# A nanobody against a PemK/MazF family toxin

The target was a bacterial PemK/MazF family toxin from a type II toxin-antitoxin system, and the binder was a nanobody (VHH).

Target sequence: MRRIVRGEVWIVDLGYQGKIRPCVVISQEPEDIDRDLRTVAPFTTQPRRSRFEVPLDVPALSREKSVVDAQNLMTTTSSKFLRKVGRLSGVQLDEVCAAARAWLEL

Starting design: ELQLVESGGGLVQAGGSLTVSCAASGFITNILFMHWSRQAPGKERELVATIFSDGFILYADTVKGRFTISRDNAKNTLYLQMNSLKPEDTAMYYCARFSFTRGGITYWGQGTQVTVSG

Here is the predicted structure of the unmutated complex.
Amino acid sequence: MRRIVRGEVWIVDLGYQGKIRPCVVISQEPEDIDRDLRTVAPFTTQPRRSRFEVPLDVPALSREKSVVDAQNLMTTTSSKFLRKVGRLSGVQLDEVCAAARAWLEL
Amino acid sequence: ELQLVESGGGLVQAGGSLTVSCAASGFITNILFMHWSRQAPGKERELVATIFSDGFILYADTVKGRFTISRDNAKNTLYLQMNSLKPEDTAMYYCARFSFTRGGITYWGQGTQVTVSG
């Protein structure tokens, strides 16, 4: 089973309209009895300063500030994960997960 | 400002070969990857092949071993060489370039039609 670790940034095939996007993995690794699924938050192309958007500095990917859309959570299979392109710091991941928890009221 | 134009599509017999190309005009920065996608009538657009800025290449399972993505940086052109074509490969083929600016912007071309008969 291919490792796709919480906090990593992957290029993911979103499965509709030919869209492929960088996404942050926010779910834990499944074990063999679990479904082969991961939940991600995508980077947005049109930020609107929503309280569920998380601006991040990800220098390995871009010198400009990037924005994660923690409202638009998506779950898909490992086969849709194309390539790892980076990883967030623990602080950055905490910020993304906090926004996702706020969105979901968890 | 960036314009992407695909060309080279056409009618080809099953088992044949065809190369489509995608020329870019205009300036773009921070390109992370470029790809070919295709859309058959009545179906969703699907990813076909991707080439990253460092040369790393991925293919959809349905085309692996038959299609080759490549680029010519001097001509600012992306290519897809398609061999052993099947009727199932009939689709409009789109090139795209992804710039990782503020989380990402995808630039699309207008498409070129590939029709595989037989």

All structures and binding effects described here came from calculation, not experiment. Numbering runs sequentially along each chain and follows no antibody scheme.

In the starting model, F33 and H35 of CDR1 lay against target I20, and F33 also reached target I11. In CDR2, F52 bridged target I11 and R83, F56 rested on that arginine, D54 formed a salt bridge with it, and L58 met target L82. Framework R45 lay along target Q17 and G18, and framework L47 against target I20 and L82. In CDR3, F98 sat on target P22, F100 contacted target P22, F43, L61, S62 and S66, and T106 hydrogen-bonded to target R21.

Each mutant was made from the best nanobody so far, called the working design, and compared with it.

## 1. Position 98

The substitution of F to Y at position 98 was predicted to impair binding and was dropped. The original CDR3 ring had rested on target P22, but the mutant could not be placed reliably. That left no contacts to explain why an added hydroxyl was unfavorable in this background.

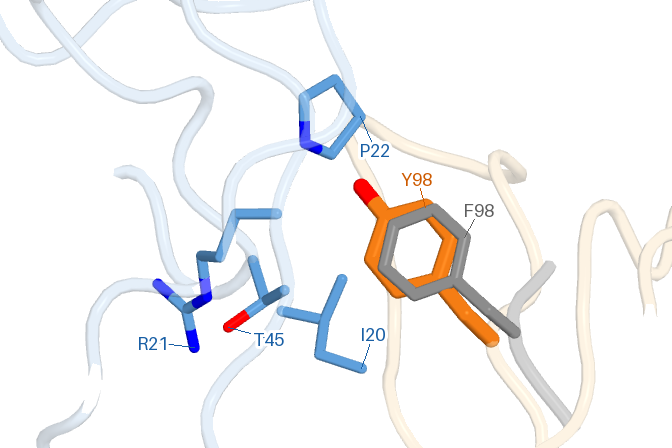
F to Y at position 98, with the old side chain in gray, the new one in orange, and target I20, R21, P22 and T45 in blue. These views use one predicted model apiece and draw its polar contacts as dashes; a bond that most other predictions lack is treated as absent in the text.

## 2. Position 104

Changing G to Y at position 104 was disfavored by the calculation. This CDR3 glycine had only grazed target T44 and T45, and the mutant had no dependable pose. The loop may have needed glycine's flexibility or lacked room for a ring, and G104 stayed.

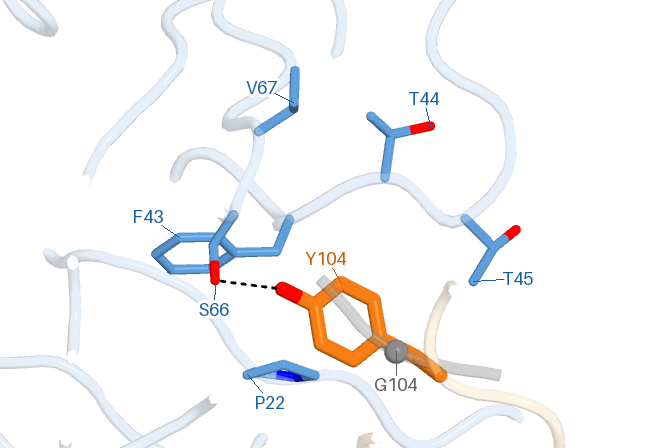
G to Y at position 104, shown with target residues including T44, T45 and S66.

## 3. Position 33

With F to M at position 33, the nanobody was predicted to bind worse, so F33 was retained. Its CDR1 ring had covered I11 and I20 on the target's strands, whereas the mutant's placement was uncertain. Methionine is also hydrophobic, but a flexible chain may have covered this patch less well than a flat ring.

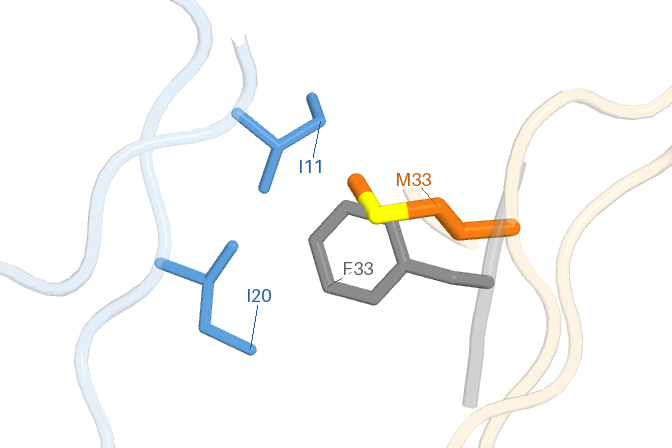
F to M at position 33, beside target I11 and I20.

## 4. Position 100

The calculation strongly favored F to G at position 100, and this mutant became the working design. The CDR3 phenylalanine had contacted target P22, F43, L61, S62 and S66, while glycine only brushed L61 and S62.

The gains appeared elsewhere. Binder N30 hydrogen-bonded to the backbone of target L61, binder L32 packed against that leucine, and binder E44 hydrogen-bonded to the backbone of target Q17, although binder F52 lost target I11. Despite its many contacts, the bulky ring may have kept the rest of the nanobody from settling onto the target.

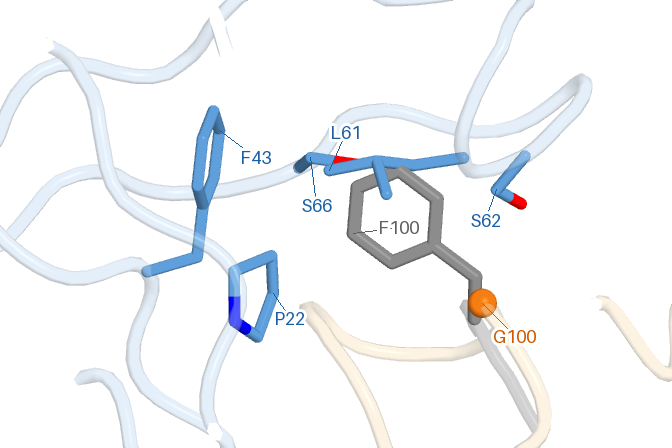
F to G at position 100, with target P22, F43, L61, S62 and S66.

## 5. Positions 58 and 106

Together, L to H at position 58 and T to D at position 106 were predicted to improve binding, and both were carried forward. In CDR2, H58 kept the leucine's contact with target L82. In CDR3, T106 had by now only skimmed target I20, whereas D106 formed a salt bridge with target R21.

Binder L47, F52 and F98 gained contacts with target D13, I11 and T45, respectively, while the backbones of binder G103 and G104 lost their hydrogen bonds to target R21. The new charge pair was a plausible source of the gain, but neither substitution was tested alone.

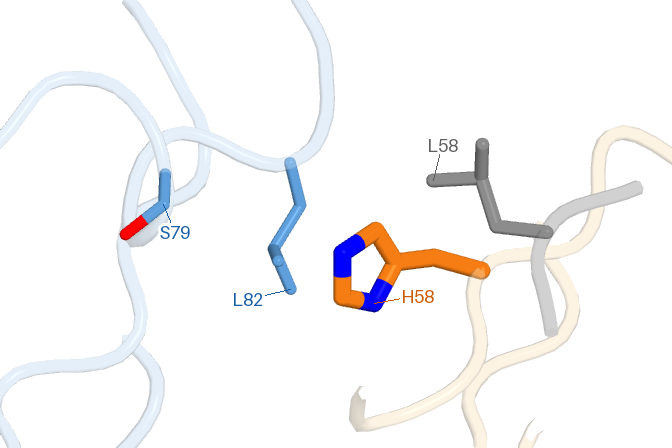
L to H at position 58, near target S79 and L82.

## 6. Position 33

Changing F to L at position 33 was expected to hurt binding and was not kept. Leucine still reached target I11 and I20, but binder L32 lost target L61 and binder F98 lost target T45. Taken with the methionine result, this suggested that the ring's size and shape helped seat the nanobody in a way that hydrophobicity alone did not.

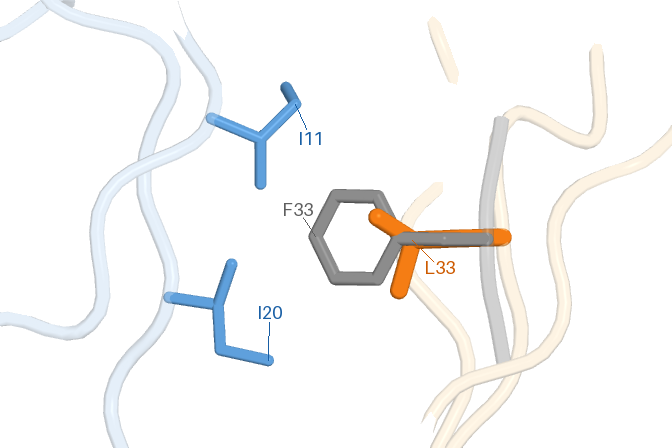
F to L at position 33, with target I11 and I20.

## 7. Positions 54 and 103

A mutant combining D to E at position 54 with G to T at position 103 was far less likely to bind, by the model, and was set aside. The longer CDR2 acid preserved the salt bridge with target R83. In CDR3, G103 had lightly touched target T44, T45, K65 and S66, while threonine rested on target P47.

These contacts did not explain so large a loss. A branched residue might have strained the loop, but the effects of the two substitutions could not be separated.

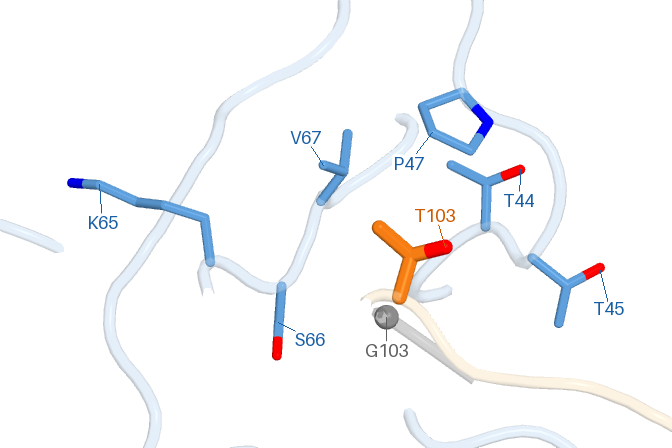
G to T at position 103, among target T44, T45, P47, K65, S66 and V67.

## 8. Positions 52 and 56

Pairing F to Y at position 52 with F to D at position 56 was strongly disfavored by the calculation, and neither was kept. Both CDR2 rings had lain against target R83, with F52 also on target I11. The mutant gave no trustworthy binding geometry. Added polarity at either site could have been costly, even with an acid placed near an arginine.

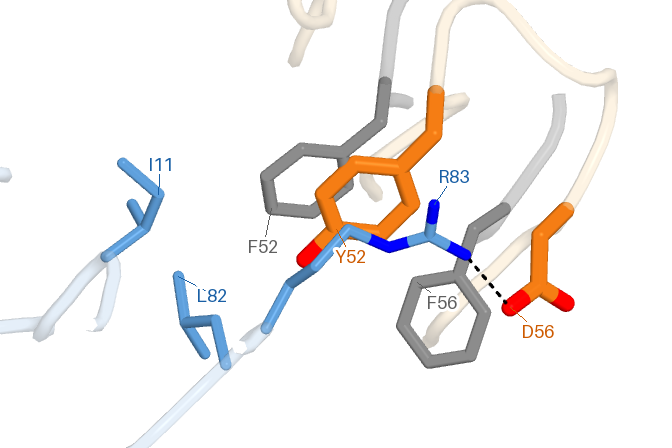
F to Y at position 52 and F to D at position 56, with target I11, L82 and R83.

## 9. Position 98

Tried on the current working design, F to Y at position 98 was predicted to improve binding and was adopted. Phenylalanine had contacted target R21, P22 and T45, and tyrosine contacted P22 and T45, with no new hydrogen bond to account for the gain.

The same substitution had been disfavored in the starting design. The intervening changes at positions 58, 100 and 106 had perhaps repositioned CDR3 enough to accommodate the hydroxyl.

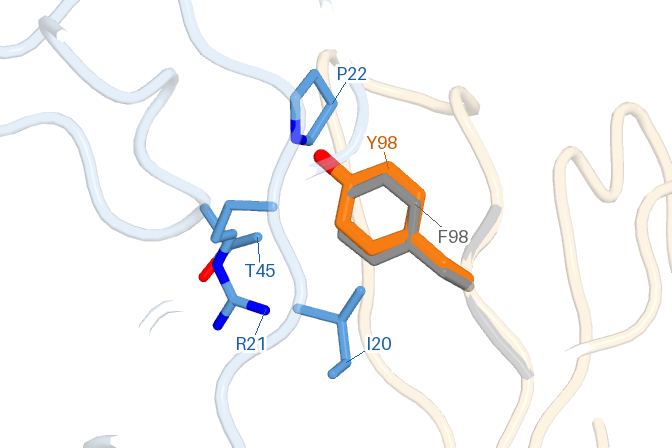
F to Y at position 98, alongside target I20, R21, P22 and T45.

## 10. Position 101

Predicted binding was essentially unchanged by T to G at position 101, so T101 remained. Both residues made only glancing contact with target E64, suggesting that this CDR3 side chain contributed little.

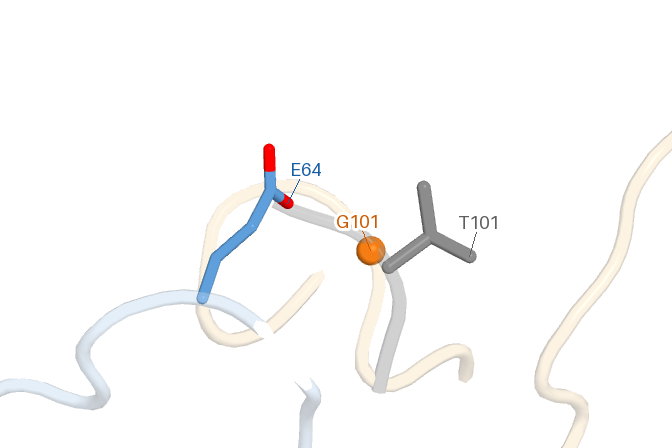
T to G at position 101, near target E64.

## 11. Positions 52 and 102

With F to R at position 52 and R to Q at position 102, the nanobody was predicted to bind far worse, and the working design stood. F52 had packed against target I11 and R83, and the backbone of R102 in CDR3 had hydrogen-bonded to target E64. No reliable complex emerged for the mutant. An arginine at 52 could have repelled target R83, though the change at 102 may also have contributed.

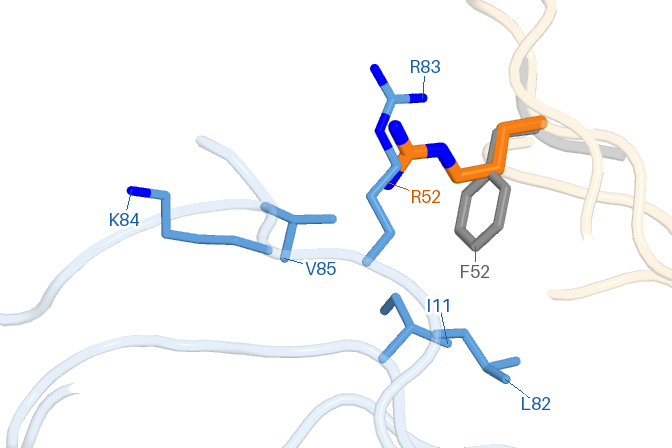
F to R at position 52, with the mutant laid onto the earlier design's pose beside target I11, L82, R83, K84 and V85.

## 12. Positions 52 and 100

The combination of F to E at position 52 and G to N at position 100 was expected to hurt binding greatly and was discarded. E52 kept the ring's contacts with target I11 and R83 and added a salt bridge to R83. N100 kept glycine's backbone hydrogen bond to target S62, packed against target L61 and S62, and hydrogen-bonded to the L61 backbone, while binder N30 lost its own bond there.

Asparagine may simply have displaced N30, and a charge beside hydrophobic target I11 may have been costly to strip of water. Neither explanation was isolated.

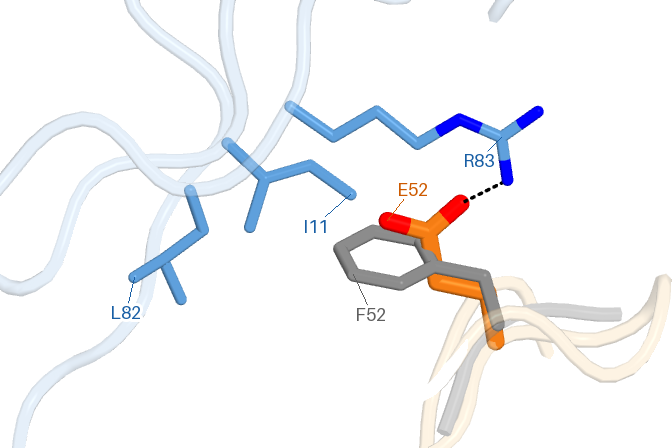
F to E at position 52, with target I11, L82 and R83.

## 13. Position 106

Substituting D to W at position 106 was predicted to impair binding severely, so D106 stayed. The aspartate had lain against target R21 and formed a salt bridge with it, while the mutant's pose was unresolved. Losing the charge pair, adding a bulky ring, or both probably accounted for the result.

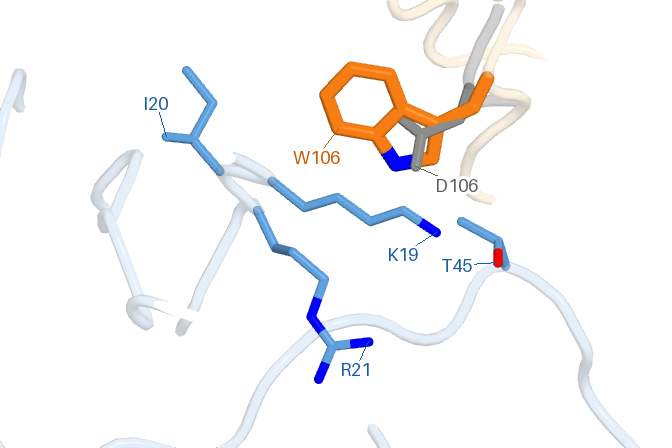
D to W at position 106, beside target K19, I20, R21 and T45.

## 14. Positions 56 and 98

By the model, F to N at position 56 together with Y to A at position 98 made the nanobody much less likely to bind, and the pair was dropped. N56 still lay against target R83, as the ring had. A98 lost the tyrosine's contacts with target P22 and T45 and found no lasting replacement.

Binder R45 also lost its packing on target G18, and binder R102 its backbone bond to target E64. The contacts pointed toward the missing ring at 98, although alanine was not tested alone.

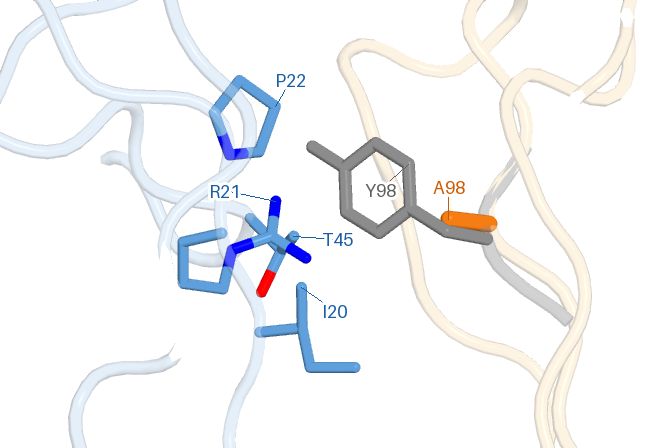
Y to A at position 98, with target I20, R21, P22 and T45.

## 15. Position 56

The change of F to G at position 56 was favored by the calculation and entered the working design. The ring had rested on target R83, which glycine scarcely reached, so the contacts did not explain the gain. Glycine may have eased the CDR2 turn, since it allows backbone angles that other residues disfavor.

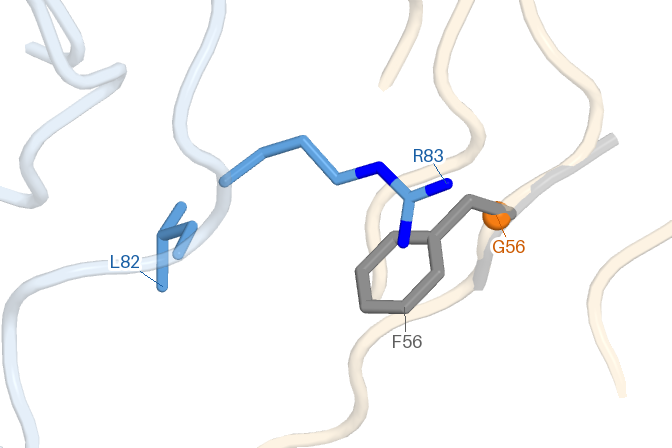
F to G at position 56, near target L82 and R83.

## 16. Position 102

The mutant with R to I at position 102 was predicted to bind worse and was not kept. The backbone hydrogen bond to target E64 disappeared, and isoleucine made no persistent contact. Because that bond came from the main chain, the branched side chain may have acted by altering the shape of CDR3.

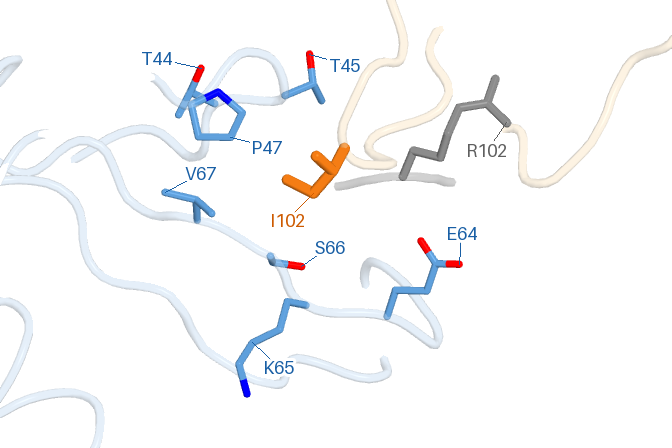
R to I at position 102, with target residues including E64, K65 and S66.

## 17. Position 58

Changing H to K at position 58 made little difference to predicted binding, and H58 was retained. Histidine had packed against target L82, while lysine only brushed target M1, F81 and L82. Binder R45 lost its contact with target Q17, as did binder W108 with target G18. Close packing at 58 therefore seemed dispensable.

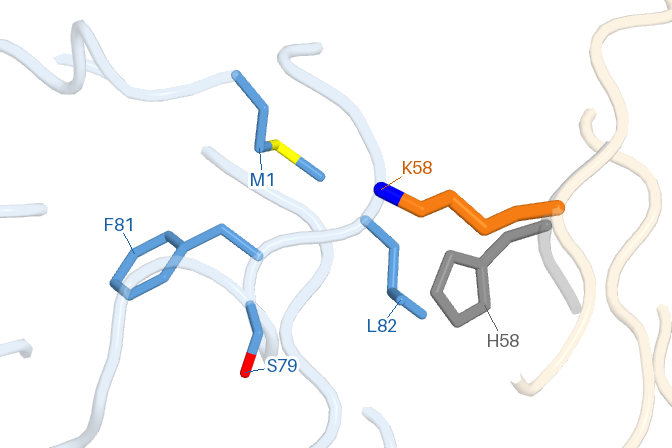
H to K at position 58, with target M1, S79, F81 and L82.

## The final design

The best design overall was mutant 15: ELQLVESGGGLVQAGGSLTVSCAASGFITNILFMHWSRQAPGKERELVATIFSDGGIHYADTVKGRFTISRDNAKNTLYLQMNSLKPEDTAMYYCARYSGTRGGIDYWGQGTQVTVSG

It carried F to G at position 56, L to H at position 58, F to Y at position 98, F to G at position 100 and T to D at position 106. It was predicted to bind far better than the starting design, and its interface was modelled with confidence.

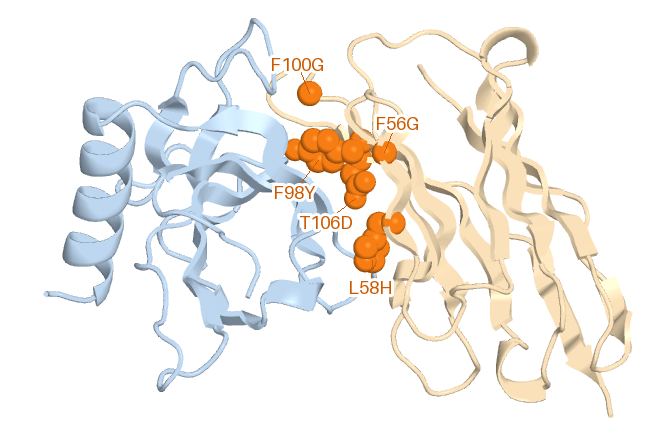
The whole final complex, with the target in pale blue, the binder in pale orange, and the side chains that differ from the start as orange spheres.

## What this target wants from a binder

The predictions favored covering the target's hydrophobic I11, I20 and L82 with binder F33, H35, L47 and F52. Phenylalanine was preferred to leucine or methionine at 33. Every mutant with a more polar residue at 52 fared far worse, though each carried a second substitution. Over target P22 and T45, the model favored an aromatic ring at 98, with tyrosine preferred only after other changes.

The favored design also paired acids with the target's arginines, binder D54 with target R83 and binder D106 with target R21. It met the target's loops largely through hydrogen bonds involving the backbone, from binder N30, R45, G100 and R102 to target L61, G18, S62 and E64, respectively.

Glycine was preferred to phenylalanine at 56 and especially at 100, while 58 and 101 tolerated some variation. The predictions argued against tyrosine at 104 in the starting background, isoleucine at 102 and tryptophan at 106. Overall, they favored large side chains on the target's strands and a compact CDR3 against its L61 and S62 loop, where extra local contacts were a poor guide to predicted binding.